# Editing a nanobody against a RanBP2-type domain-containing protein

The target is a RanBP2-type domain-containing protein from fabids.

Target sequence: MSSRITDDNHWSCEQCTYANVRSATACQMCIRVFTREGNDLVATQKISLAEALSGCTVNLTTLDGRNLTIIVNNVVHPEYEEVVPREGMPLPKDPTKKGNLRIKFNIKFPPRLNADQKSGLKKVLAA

Starting nanobody, numbered sequentially: QVQLVESGGGLVQAGGSLRLSCAASGFDIDYGLIRWYRQAPGKEREWVAAIIPSLDFTYYADSVKGRFTISRDNAKNTVYLQMNSLKPEDTAVYYCNVEIEHDDNPPKQYWGQGTQVTVSA

All structures and binding effects described here are computed predictions, not measurements.

## Contacts across the three CDR loops

The first variant combines R35H, F57L and Q109T and ranks far lower than the starting design. Originally, the binder's Arg35 in CDR1 hydrogen-bonds to the backbone of target Thr61, Thr62 and Leu63. Its Phe57 in CDR2 rests against target Leu63, Met89 and Pro90, and its Gln109 in CDR3 hydrogen-bonds to target Thr61. The shorter replacements may not reach these partners, but the variant cannot be placed reliably on the target.

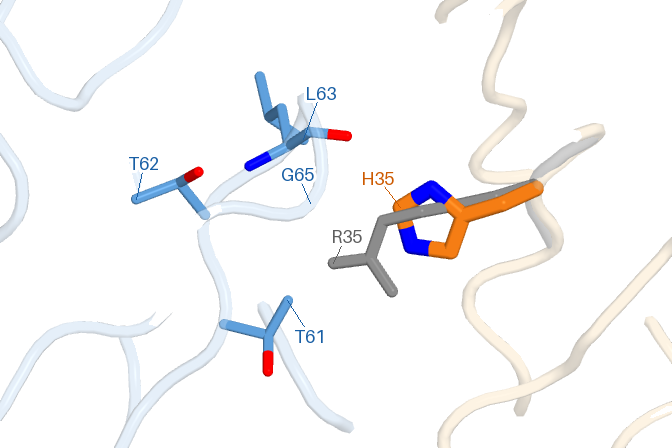
R35H overlaid on the earlier pose near target Thr61, Thr62 and Leu63, with the old side chain gray, the new one orange and target residues blue. Only one of the repeated predictions is pictured each time, with dashes for its possible hydrogen bonds; the description keeps to bonds found in a majority of the models.

F57M with D103L also ranks far lower. Methionine keeps binder position 57 hydrophobic but gives up the flat ring, while leucine replaces a CDR3 aspartate that touches target Gln15. The new contacts are uncertain, and either edit could be responsible.

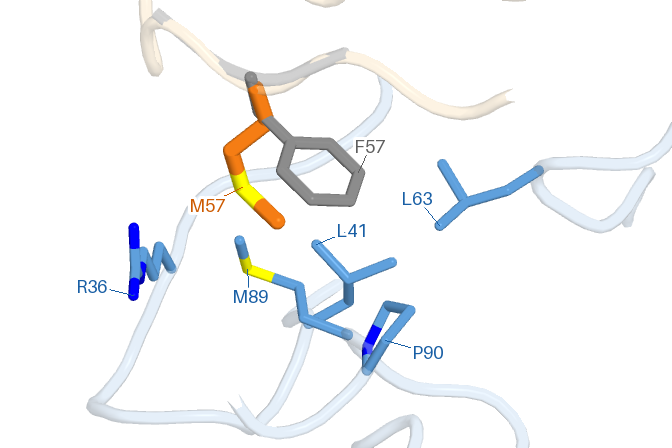
F57M overlaid on the earlier pose beside target Leu63, Met89 and Pro90.

Three CDR3 edits, E99M, D103S and N105Y, put the next variant far below the running best. The original residues meet target Val33, Gln15 and Lys46 respectively, the last through a hydrogen bond to its backbone. A bulky tyrosine may be unable to reproduce that bond, though there is no dependable pose to check.

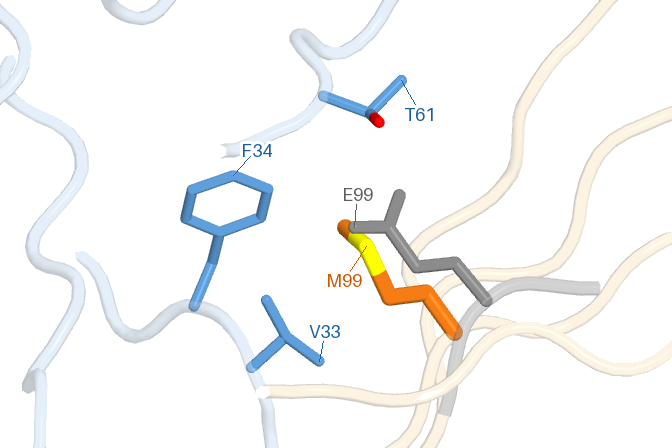
E99M with target Val33, Phe34 and Thr61.

The variant carrying L55N, Y59R and E101D ranks lower. In the starting binder's CDR2, Leu55 lies along target Arg36, and Tyr59 covers target Leu63 and Pro90 while hydrogen-bonding to Lys98. In CDR3, Glu101 leans on target Ile31. More polar or shorter side chains could weaken this packing, but their placement is unresolved.

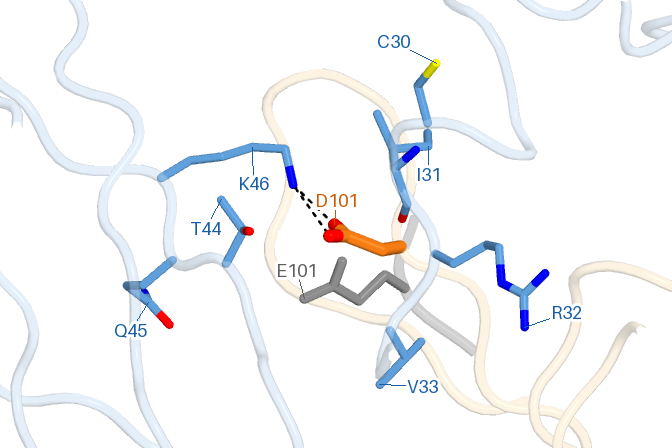
E101D near target Ile31, Val33 and Lys46.

Pairing L55R with Y59Q gives a far lower rank and no trustworthy pose. Arginine would bring a positive charge close to target Arg36, and glutamine lacks the ring that covers target Leu63 and Pro90. Both are plausible costs.

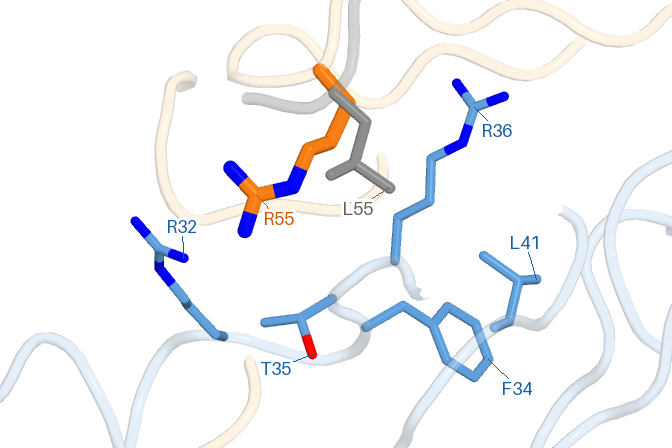
L55R overlaid on the earlier pose near target Arg32, Phe34 and Arg36.

With L55V, Y59D and H102Y, the design again ranks far lower. Valine shortens the side chain facing target Arg36, and aspartate would set a charge beside nonpolar target Leu63 and Pro90. The binder's original His102 in CDR3 only grazes target Cys30 and Lys46, so the CDR2 edits seem likelier causes, although the new arrangement is uncertain.

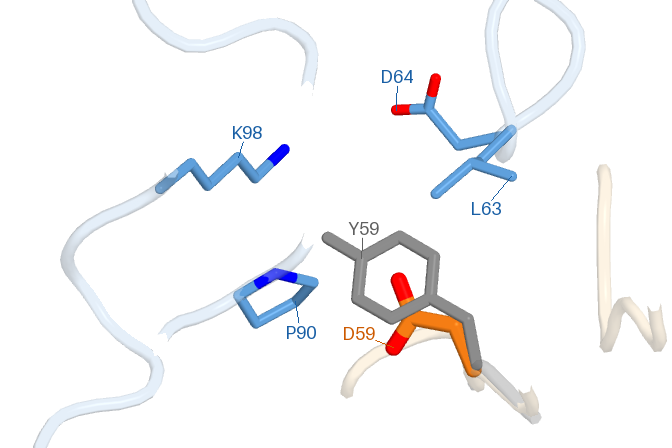
Y59D overlaid on the earlier pose among target Leu63, Asp64, Pro90 and Lys98.

L33T, R35Y and I100N together rank far lower. The starting binder sets Leu33 against target Val33 and Phe34, and Ile100 against target Ile31. Both hydrophobic side chains now become polar, and tyrosine cannot donate the spread of hydrogen bonds that arginine offers. No reliable complex emerges to separate these effects.

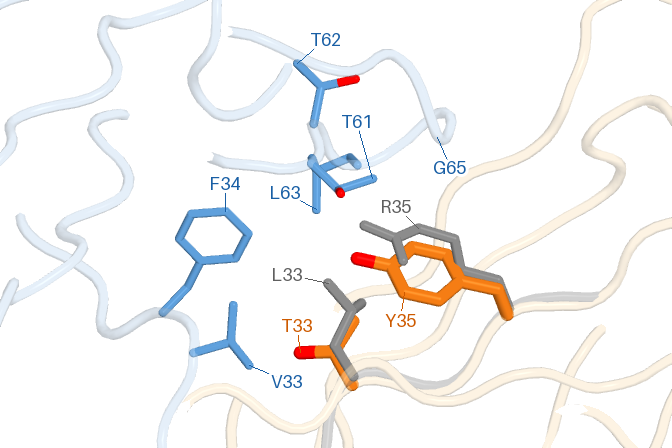
R35Y and L33T overlaid on the earlier pose near target Val33, Phe34 and Thr61 to Leu63.

The combination of Y31V, L33I and E99I likewise falls far lower. Before editing, binder Tyr31 in CDR1 touches target Gln28 and Ile31, while binder Leu33 and Glu99 share target Val33. Every replacement branches close to the backbone, so shape may be the problem, but the pose is too uncertain to tell.

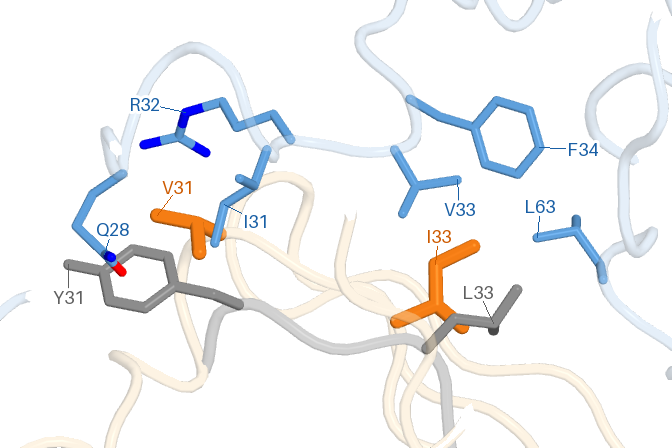
Y31V and L33I with target Gln28, Ile31, Val33 and Phe34.

## CDR2 and the patch around target Pro90

F57V with Y59F ranks lower, leaving the starting design as the running best. Valine offers less surface to target Leu63, Met89 and Pro90, and phenylalanine lacks the hydroxyl that can hydrogen-bond to target Lys98. Without a settled pose, these remain chemical inferences.

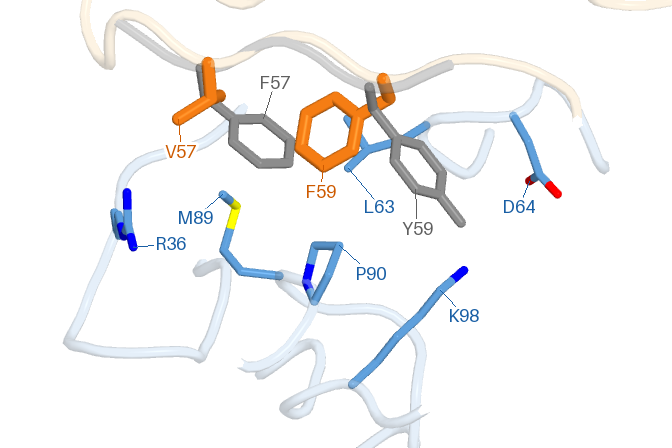
Y59F and F57V beside target Leu63, Met89, Pro90 and Lys98.

F57Y alone ranks higher and becomes the running best. Tyrosine meets the same target residues as phenylalanine, Leu63, Met89 and Pro90, which fits a preference for an aromatic ring here. No new hydrogen bond appears for its hydroxyl, and binder Asp103 loses contact with target Gln15, so these contacts do not explain the gain.

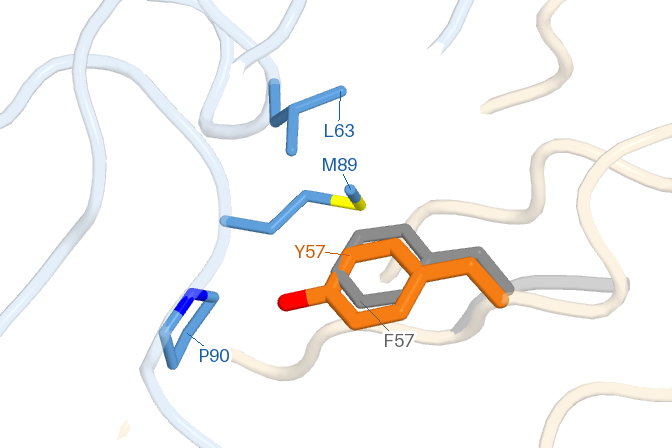
F57Y with target Leu63, Met89 and Pro90.

## CDR1, CDR3 and the target stretch from Gln28 to Phe34

Adding Y31S and E101K ranks higher still, and both edits are carried forward. In the preceding design, binder Tyr31 lies against target Gln28 and Arg32. Serine keeps those contacts, touches target Ile31, and hydrogen-bonds to target Arg32 and the Gln28 backbone, suggesting that a small polar residue suits this loop. Binder Lys101 retains glutamate's packing and backbone-to-backbone hydrogen bond with target Ile31, but not its contact with Val33. A salt bridge between binder Asp103 and target Lys46 also disappears. Serine's new bonds are an attractive explanation, but neither edit is tested alone.

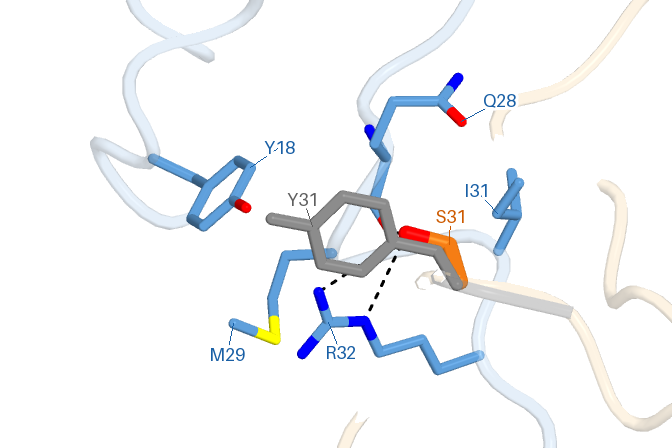
Y31S beside target Gln28, Ile31 and Arg32.

D28T ranks level with the running best and is not kept. Binder Asp28 in CDR1 touches target Gln28 and hydrogen-bonds to it through its own backbone. Threonine also hydrogen-bonds to that glutamine, apparently an even exchange.

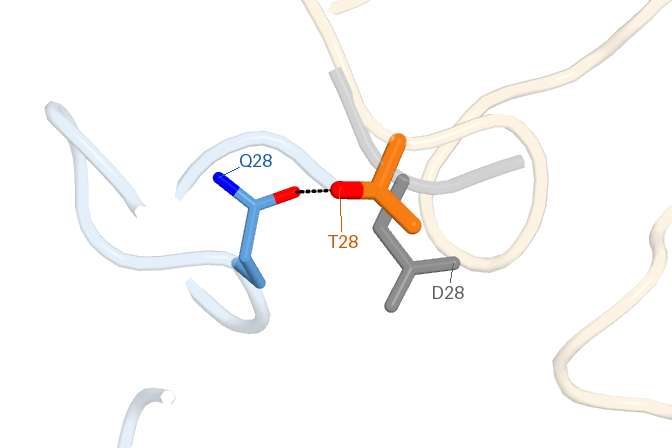
D28T next to target Gln28.

R35N with I100Y drops the design far lower. The nanobody adopts a different pose, in which Asn35 merely brushes target Gln28 and the arginine's bonds to the backbone of target Thr62 and Leu63 are gone. Binder Tyr100 skims target Arg32, whereas isoleucine sat against Ile31. Every variant replacing Arg35 has ranked far lower, suggesting an anchoring role, though each carries other edits.

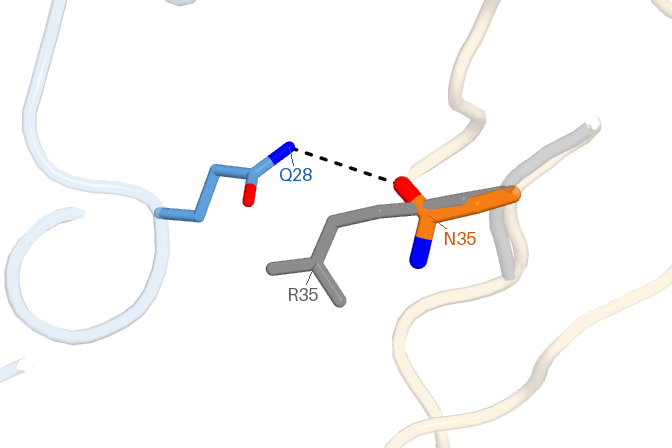
R35N near target Gln28, with the old binder overlaid on the new pose.

On its own, L33F ranks lower. Phenylalanine keeps leucine's contact with target Phe34 and also reaches Thr61, while binder Leu55 picks up target Thr35. However, binder Asp30 loses its salt bridge to target Arg32, and binder Tyr59 loses its hydrogen bond to target Lys98. The larger ring may shift the interface enough that lost polar bonds outweigh added packing.

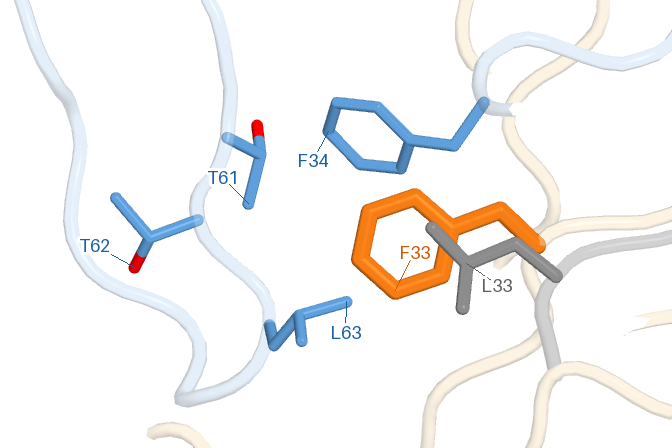
L33F with target Phe34, Thr61, Thr62 and Leu63.

## CDR2 packing and the CDR3 tip

The variant with L55I, Y57F and D103E ranks higher and takes over as the running best. Like their predecessors, binder Ile55 lies along target Arg36 and binder Glu103 hardly meets target Lys46. Binder Tyr57 by now touches only target Met89 and Pro90, and the restored phenylalanine reaches Leu63 as well. Binder Ile52 gains target Phe34, and binder Tyr59 trades target Asp64 for Leu63. Closer hydrophobic packing may explain the gain, but the reversion cannot be credited separately.

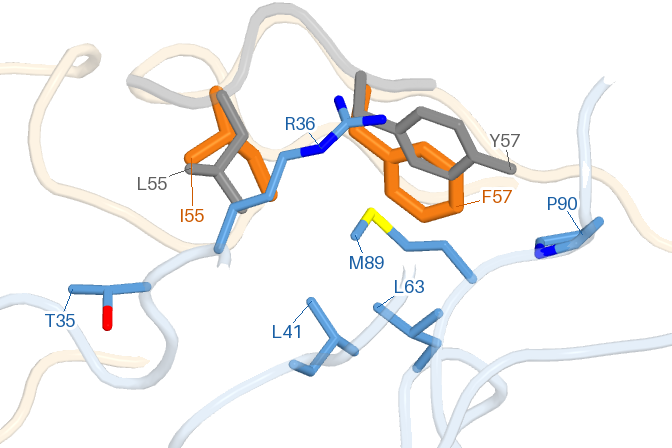
Y57F and L55I with target Arg36, Leu63, Met89 and Pro90.

H102K with D104Y leaves the rank essentially unchanged, so neither is kept. Binder position 102 has no lasting target contact as either histidine or lysine. Tyr104 reaches target Lys46 where aspartate had no stable partner, and binder Ser31 and Asn105 gain contacts with target Arg32 and Gln45 respectively. Extra contacts need not improve predicted binding.

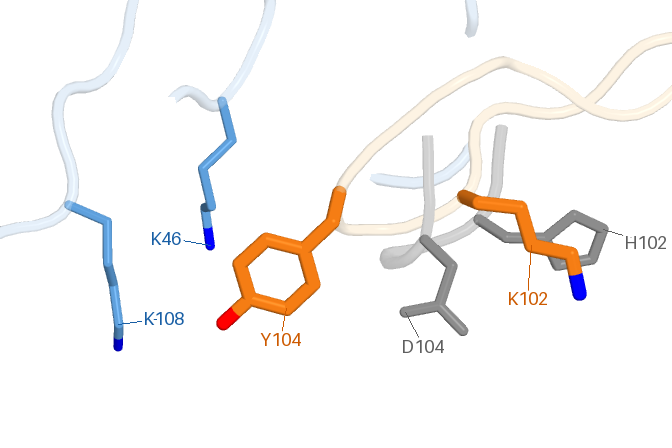
D104Y and H102K with target Lys46 and Lys108.

## The whole interface

The best design overall carries Y31S, L55I, E101K and D103E, with position 57 back to phenylalanine. It ranks far higher than the start, and its interface is confidently predicted.

Final sequence: QVQLVESGGGLVQAGGSLRLSCAASGFDIDSGLIRWYRQAPGKEREWVAAIIPSIDFTYYADSVKGRFTISRDNAKNTVYLQMNSLKPEDTAVYYCNVEIKHEDNPPKQYWGQGTQVTVSA

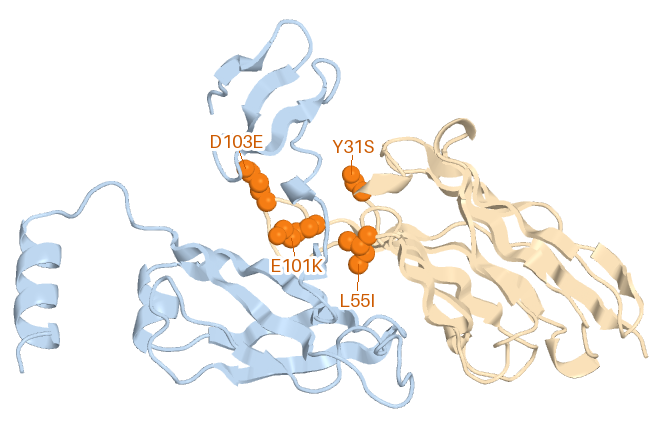
The final complex, with the target pale blue, the binder pale orange and side chains that differ from the start as orange spheres.

The predictions favor a binder with arginine at 35, long enough to hydrogen-bond to the backbone of target Thr62 and Leu63. Around target Leu63, Met89 and Pro90, they favor an aromatic ring at binder position 57 and a tyrosine at 59 that also bonds to target Lys98. Medium-sized hydrophobic residues fill out the interface: binder Leu33 and Ile52 against target Phe34, and isoleucine or leucine at 55 along target Arg36.

At the target loop from Gln28 to Arg32, the favored binder pairs a small hydrogen-bonding Ser31 with Lys101, which also reaches the backbone of target Thr44, and keeps the salt bridge from Asp30 to target Arg32.

The predictions argue against enlarging binder Leu33 to phenylalanine. Less directly, because the edits come in groups, they disfavor replacing binder Arg35, Tyr59, Glu99 or Ile100, or removing the ring at 57.